Substitutions in a nanobody designed against ribonuclease VapC

The target was the bacterial ribonuclease VapC: MILVDTSAWIEFLRDTGSPSCERVTELLGLEIATCDPVRMEVFAGARDEAHLRSLRGLLARATTLETSPTDYEDAAALYRGCRRGGETVRKLIDCLIAAHAIRAHIPLLQADANFDVLARHTPLMLDRV

The starting nanobody, numbered sequentially along its chain, was: EVQLQESGGGLVQAGGSLRLSCAASGRTSSTYAMGWFRQAPGKEREFVAEITLSRGITYYADSVKGRFTISRDNAKNTVYLQMNSLKPEDTAVYYCAANEDWYGLSIYWGQGTQVTVSS

Modelled complex:
């Protein structure tokens, strides 16, 4: 099972043809995970209610990892761990998404360099494309 | 940086058809999708249709689905909106849009073309 980050979903939804876009296409036939932070970021780009319904249907294919209060504490610790290693993750929400993947012991598919930083300084595993 | 030229608007009777065109020029390398919005007098601008420039994936508002068809000609950097079975409710200024990001923070707009559907 693979957690699909917002950045990978956006590559797919923008139809970029990138390695991440093609990987999402492959994963739609397999077990994939999501979480509420990813769902929030994807839904925020909906153009109208019809588009929002379509996006809900797309992400309903994934198993939702429940967010717990400890994920927020863990995200803060991940951020601070990167800073102690001399690097900064610019978006704390990326740390929160990474915390879900780490807790579930599953790889994260992404298209955002912030997750390369996280993978260098944390137990985060990446689904490399 | 992206310039959009719309054409094809006009007056048509209910049940009739029109075809809108939008030619894009300038720096289009960041544009992933083009589409159409419309604005009727006293109403907010609303989404009509969109097509991705890579593989031509389309999205339509519920109000036009089955009646309108968006298409593209990448060689000409042009998108088309075929509008069939037109209704008086379709009367609006139609704007072409070139979209550069998922959240709509970077959109280029045409000047608009009037479509008027008489009963």
């Amino acid at each position: 099972m693979i957690l699909v980050d917002t950045s990978a979903w956006i590559e797919f939804l923008r139809d970029t043809g990138s390695p991440s876009c093609e990987r999402v296409t492959e994963l739609l036939g397999l077990e994939i995970a999501t979480c509420d932070p990813v769902r929030m970021e994807v839904f925020a780009g909906a153009r109208d209610e019809a588009h929002l319904r379509s996006l809900r249907g797309l992400l309903a294919r994934a198993t939702t990892l429940e967010t717990s209060p400890t994920d927020y504490e863990d995200a803060a610790a991940l951020y601070r761990g990167c800073r102690r290693g001399g690097e900064t993750v610019r978006k704390l929400i990326d740390c929160l998404i990474a915390a879900h993947a780490i807790r579930a012991h599953i790889p994260l598919l992404q298209a955002d360099a912030n997750f390369d930083v996280l993978a260098r300084h944390t137990p985060l595993m990446l689904d490399r494309v | 940086e992206v310039q959009l030229q719309e054409s094809g608007g006009g007056l048509v009777q209910a049940g009739g058809s029109l075809r809108l065109s939008c030619a894009a020029s300038g720096r289009t390398s960041s544009t992933y999708a083009m589409g159409w919005f419309r604005q009727a007098p006293g109403k907010e601008r609303e989404f009509v249709a969109e097509i991705t420039l890579s593989r031509g994936i389309t999205y339509y508002a519920d109000s036009v689905k089955g009646r309108f068809t968006i298409s593209r000609d990448n060689a000409k950097n042009t998108v088309y909106l075929q509008m069939n079975s037109l209704k008086p409710e379709d009367t609006a200024v139609y704007y072409c849009a070139a979209n550069e990001d998922w959240y709509g923070l970077s959109i280029y707009w045409g000047q608009g073309t009037q479509v008027t559907v008489s009963s």

All structures and substitution effects described here came from computation, and none was measured in the laboratory.

1. The substitution Y32D, in CDR1 of the starting nanobody, was computed to be strongly unfavorable. Tyr32 had rested against target Arg14 and hydrogen bonded to target Arg47. Aspartate exchanged these contacts for a salt bridge to Arg14, while CDR2 lost part of its hold on target Asp15. A complementary charge apparently could not replace the large ring, and the starting nanobody remained the parent sequence.

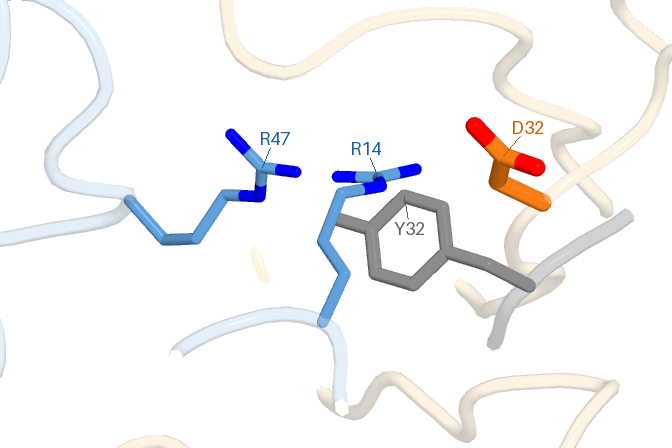
Y32D near target Arg14 and Arg47, with the old side chain in gray, the new one in orange and target residues in blue. The close-ups each come from a single predicted structure, whose polar contacts are dashed; the text follows the consensus of the predictions, so the two can differ.

2. With Y32S, the modelled interface deteriorated sharply, and the substitution was discarded. Serine lost the bond to target Arg47 but hydrogen bonded to the backbone and side chain of target Arg14, which also gained contacts from other binder residues. Since these additions did not compensate, position 32 seemed to need bulk more than polar bonding.

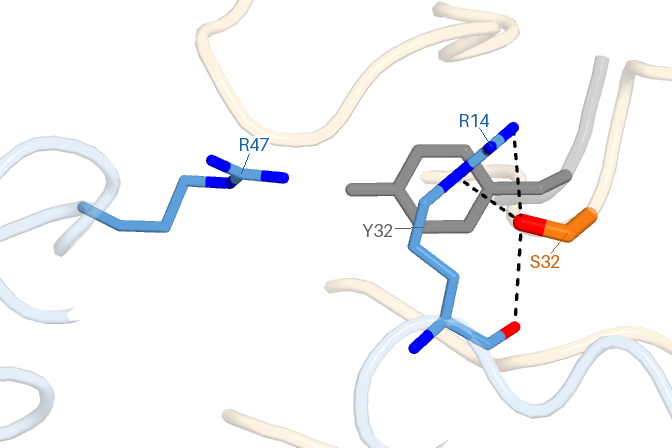
Y32S, shown with target Arg14 and Arg47.

3. Y59S, in CDR2, was predicted to be beneficial and entered the parent sequence. Tyr59 had lain against target His51, whereas serine only grazed target Arg47. The hydrogen bond from binder Tyr32 to Arg47 disappeared, as did the salt bridge from binder Asp62 to target Arg53. The contact changes were mostly losses and did not explain the improvement.

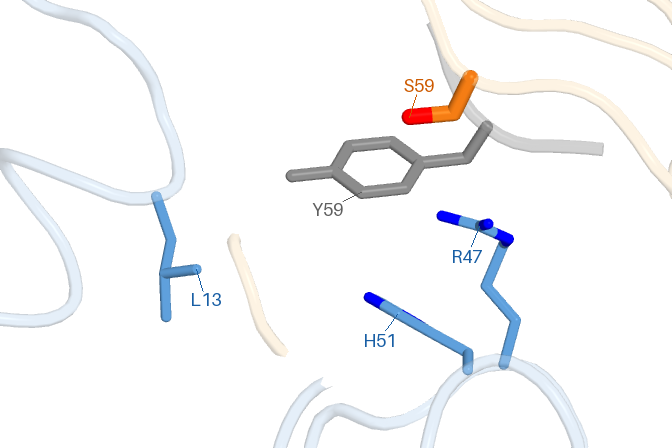
Y59S beside target Leu13, Arg47 and His51.

4. A design combining S54R in CDR2 with W102Y in CDR3 came out ahead in the prediction, and both substitutions were carried forward. Arg54 kept serine's hydrogen bond to the backbone of target Asp15, added a salt bridge to its side chain, and extended along the target loop to Thr16 and Gly17. Tyr102 preserved tryptophan's contacts with target Ile10, Leu13 and Gly45 and its hydrogen bond to the Val42 backbone, but touched Arg14 in place of His51 and Leu55. Elsewhere, binder Ser59 bonded to target Arg47, and binder Asp62 regained target Arg53, although the like-charged binder Lys65 also lay near that arginine. This design alone could not apportion the credit.

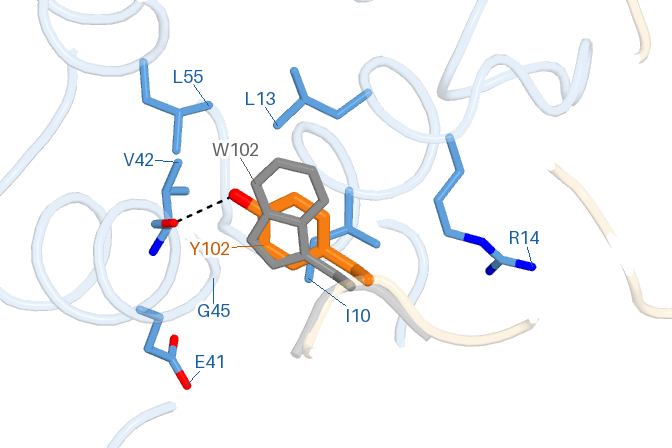
W102Y among target Ile10, Leu13, Arg14, Glu41, Val42, Gly45 and Leu55.

5. The CDR2 substitution G56N was predicted to be neutral. Asparagine, like glycine, made only marginal contact with target Asp15, so the added amide appeared to find no useful partner. The parent sequence kept Gly56.

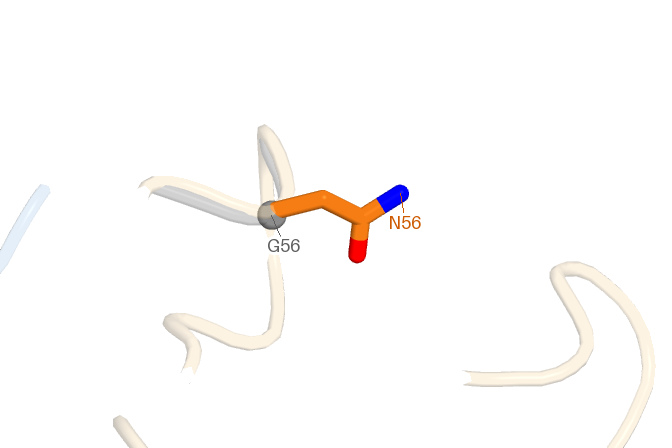
G56N, with no target residue near enough to be drawn.

6. Y102D was predicted to destabilize the complex severely and was not retained. Tyr102 had fitted against target Ile10, Leu13, Arg14 and Gly45 while bonding to the Val42 backbone. The variant could not be placed reliably on the target, leaving its contacts unknown. A short, charged side chain was probably ill suited to this largely nonpolar site, where it would have to shed water without replacing the ring's packing.

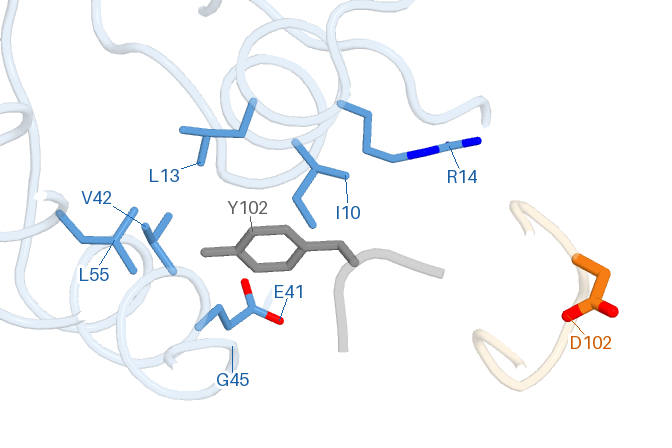
Y102D laid onto the parent's pose, with target residues including Ile10, Leu13, Arg14, Val42 and Gly45.

7. The modelled interface improved with N99P, in CDR3, which joined the parent sequence. Asn99 had made no consistent contact with the target, and proline merely brushed target Arg14. Nearby, the backbone of binder Glu100 gained a hydrogen bond to Arg14. Binder Tyr32 took over contact with target Thr16 from Arg54, and binder Ile57 left target Asp15. Because proline restricts the backbone, it may have acted indirectly by holding CDR3 in a suitable shape.

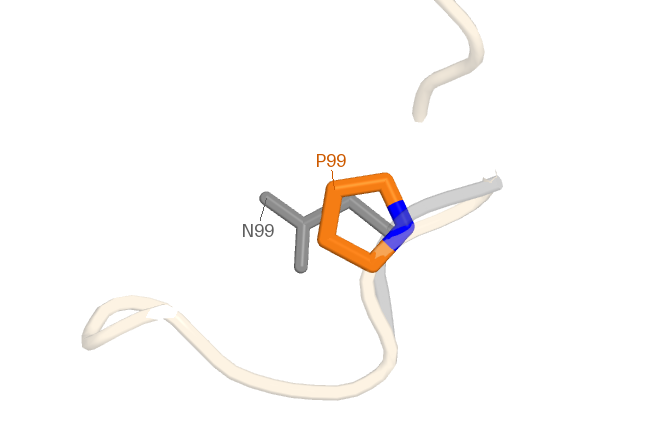
N99P, with no target residue within drawing distance.

8. S59E came out behind in the prediction, so serine was kept. The hydrogen bond from Ser59 to target Arg47 became a salt bridge, ordinarily an attractive exchange. However, binder Glu50 already paired with that arginine, and a second carboxylate may have crowded it. As tyrosine had also fared worse than serine, a small side chain seemed to suit position 59.

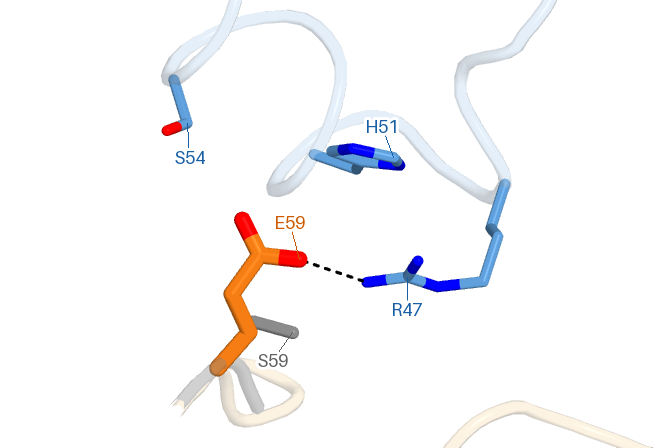
S59E with the target's Arg47, His51 and Ser54.

9. The reversion Y102W left the modelled interface about as favorable as before, and Tyr102 stayed. Tryptophan reached target His51 and Leu55, whereas tyrosine in this parent leaned on target Arg14 and Val42. Both contacted target Ile10, Leu13 and Gly45 and hydrogen bonded to the Val42 backbone, suggesting that this shared set mattered most. Their equivalence also pointed to S54R as the likelier source of the gain in design 4.

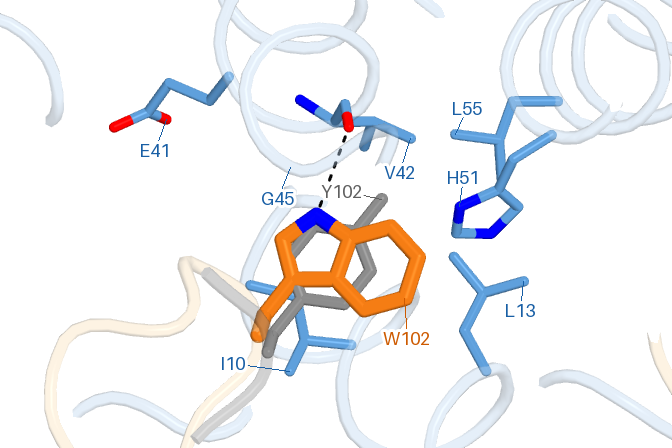
Y102W among target Ile10, Leu13, Glu41, Val42, Gly45, His51 and Leu55.

10. Together, Y32G in CDR1 and T52I in CDR2 were computed to be highly unfavorable, and neither was adopted. Tyr32 had covered target Arg14 and Thr16, and Thr52 had hydrogen bonded to target Asp15. No dependable arrangement of the complex emerged for the variant. Glycine offered no side chain for packing and isoleucine no hydroxyl for the bond, so either or both could have been responsible.

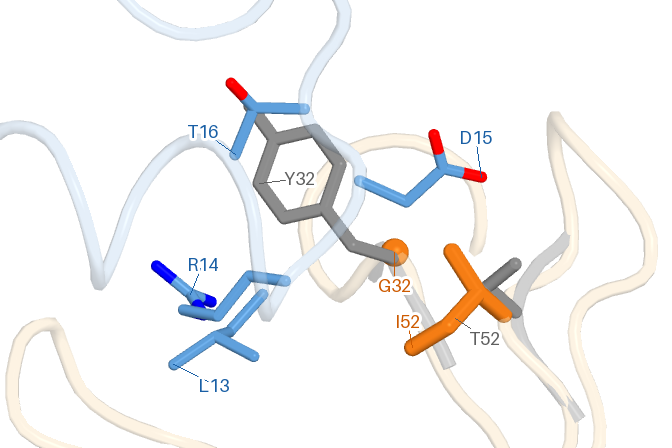
Y32G and T52I laid onto the parent's pose, beside target Leu13, Arg14, Asp15 and Thr16.

11. Pairing R54S with Y102W put the design far behind the parent sequence in the prediction, and it was set aside. Trp102 made the same contacts as in design 9, where it had been neutral, so the loss could be assigned to R54S. Serine still bonded to the backbone of target Asp15 but lacked arginine's contact with target Gly17 and its salt bridges, which in this parent reached both Asp15 and Glu22. Charge pairing with these acidic residues was probably what distinguished arginine.

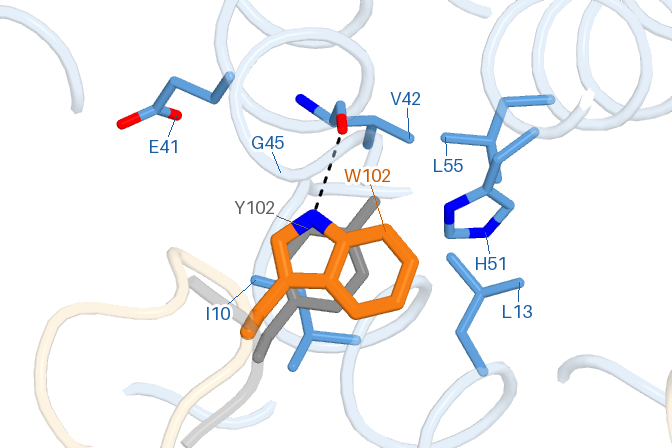
The Y102W substitution of this pair, with target residues including Ile10, Leu13, Val42, His51 and Leu55.

12. The charge reversal R54E was predicted to be strongly deleterious. Glutamate still touched target Asp15 but lost the backbone hydrogen bond and the salt bridges, while binder Tyr32 lost contact with target Thr16. Repulsion from target Asp15 and Glu22 was a plausible cause, consistent with the preference for arginine over serine. Arg54 was retained.

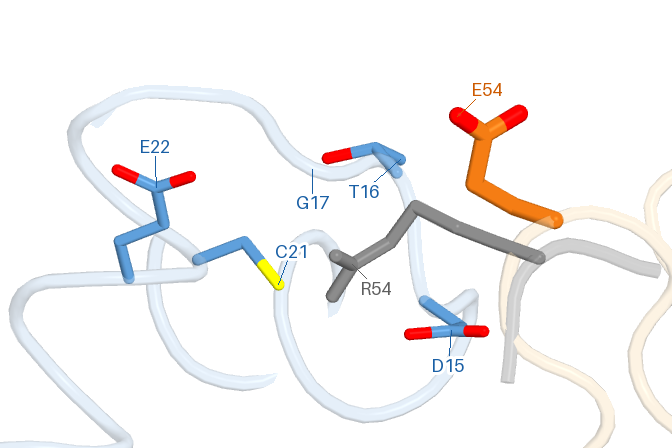
R54E near target Asp15, Thr16, Gly17, Cys21 and Glu22.

13. Y32M together with Y102W came out level in the prediction, leaving the parent sequence unchanged. Methionine lay against target Arg14 and Thr16 as tyrosine had, and Trp102 occupied its usual site while also touching Arg14. Since Y102W alone had been neutral, methionine appeared to be an adequate replacement. Position 32 thus seemed to require a sizeable nonpolar surface, though not necessarily a ring.

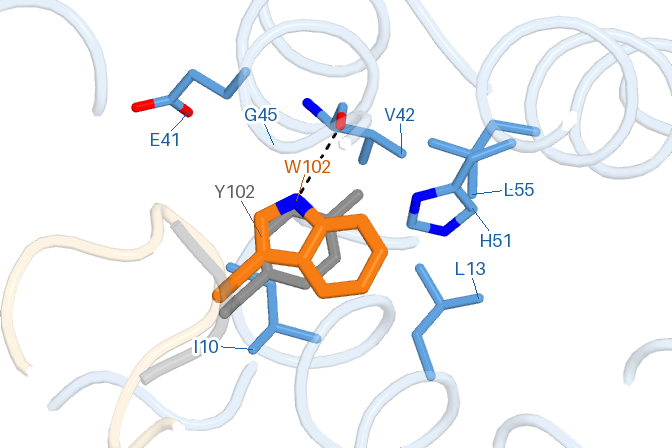
Y102W in the design also carrying Y32M, with target residues including Ile10, Leu13, Gly45, His51 and Leu55.

14. Y103K, in CDR3, caused a large deterioration of the modelled interface and was rejected. Tyr103 had nestled against target Ile10, Glu41, Ala44 and Gly45 and hydrogen bonded to the Glu41 backbone. Lysine formed no salt bridge with that glutamate and instead lay near the like charge of target Lys91. Its binder neighbors also lost contacts, Tyr102 with target Leu13 and Glu100 with target Arg14, which suggested that the ring had helped to seat the loop.

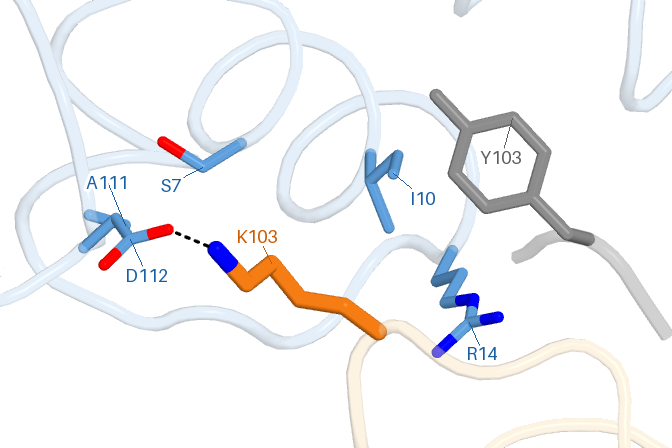
Y103K with the parent binder laid onto the new pose, showing target Ser7, Ile10, Arg14, Ala111 and Asp112.

15. The combination of R54K and Y103K was predicted to destabilize the complex greatly and was not carried forward. Its placement was too uncertain to show whether Lys54 preserved arginine's salt bridges to target Asp15 and Glu22. Y103K alone had already produced a large loss, so the design did not establish whether lysine could serve at position 54.

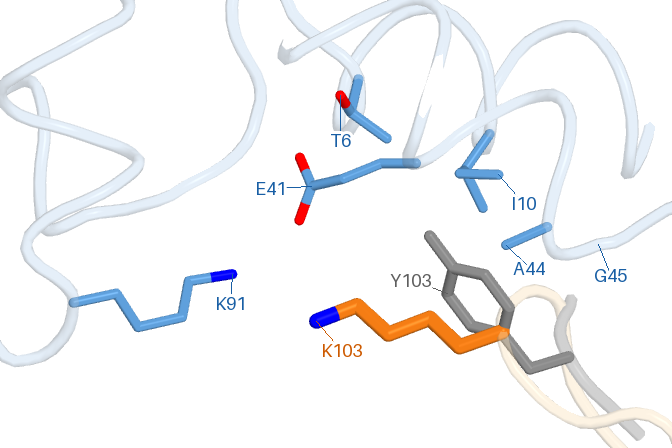
Y103K in the design also carrying R54K, with target Thr6, Ile10, Glu41, Ala44, Gly45 and Lys91.

16. A design bearing Y32D and Y102L was computed to be very unfavorable, and the parent sequence stood. Both tyrosines had contacted target Arg14, and Tyr102 had bonded to the backbone of target Val42, but the variant yielded no trustworthy binding geometry. Y32D had been damaging in design 1 and might have sufficed here. Leucine's side chain could not supply the hydrogen bond, although its separate effect remained unknown.

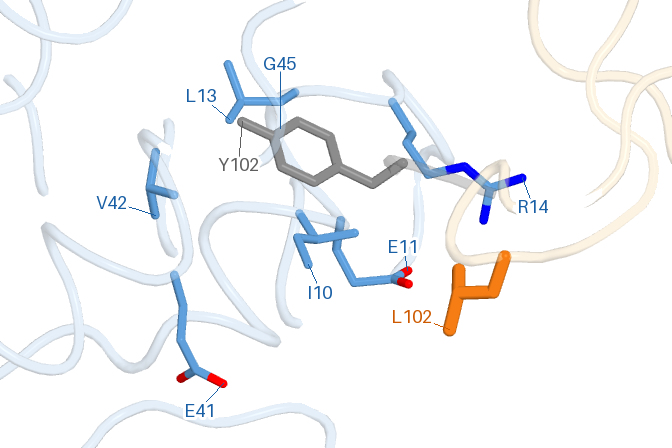
Y102L laid onto the parent's pose, among target Ile10, Glu11, Leu13, Arg14, Glu41, Val42 and Gly45.

17. The CDR1 substitutions S30P and Y32L were jointly predicted to be neutral and were not adopted. Ser30 had only skimmed target Arg14, and proline made no persistent contact. Leucine maintained tyrosine's packing against target Arg14 and Thr16. Although leucine was not tested alone, the result agreed with the inference that a bulky nonpolar side chain sufficed at position 32.

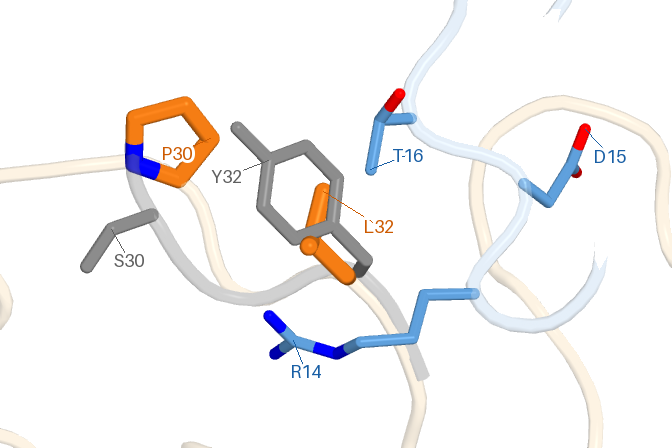
Y32L and S30P beside target Arg14, Asp15 and Thr16.

The best sequence overall was that of design 7, which carried S54R, Y59S, N99P and W102Y and came out far ahead of the starting nanobody in the prediction, with a confidently modelled interface.

Its sequence was: EVQLQESGGGLVQAGGSLRLSCAASGRTSSTYAMGWFRQAPGKEREFVAEITLRRGITSYADSVKGRFTISRDNAKNTVYLQMNSLKPEDTAVYYCAAPEDYYGLSIYWGQGTQVTVSS

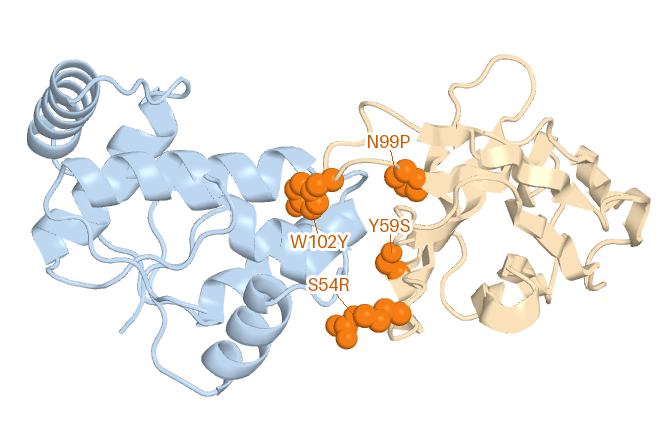
The whole final complex, with the target in pale blue, the binder in pale orange and the side chains that differ from the start as orange spheres.

Taken together, the predictions favored a binder that set aromatic rings against the target's helices and polar or charged groups against its loops. In CDR3, position 102 accepted tyrosine or tryptophan, each covering target Ile10, Leu13 and Gly45 while bonding to the Val42 backbone. Tyr103 similarly combined packing with a bond to the backbone of target Glu41. Proline was preferred to asparagine at binder position 99, possibly for its effect on loop shape. In CDR1, position 32 called for a bulky, largely nonpolar side chain against target Arg14 and Thr16, with tyrosine, methionine and apparently leucine all serving.

In CDR2, the predictions favored arginine at position 54, facing target Asp15 and Glu22, and a small, uncharged serine at position 59, beside target Arg47. Binder Thr52 and Arg55 also engaged Asp15, binder Phe47 and Glu50 engaged Arg47, and binder Asp62 paired with target Arg53, although none of these positions was varied alone.

The choices to avoid, according to the predictions, were small polar or acidic residues at binder position 32, serine or glutamate at 54, tyrosine or glutamate at 59, aspartate at 102 and lysine at 103. An added salt bridge accompanied a predicted gain at position 54, where existing contacts were preserved, but did not make up for lost packing at position 32.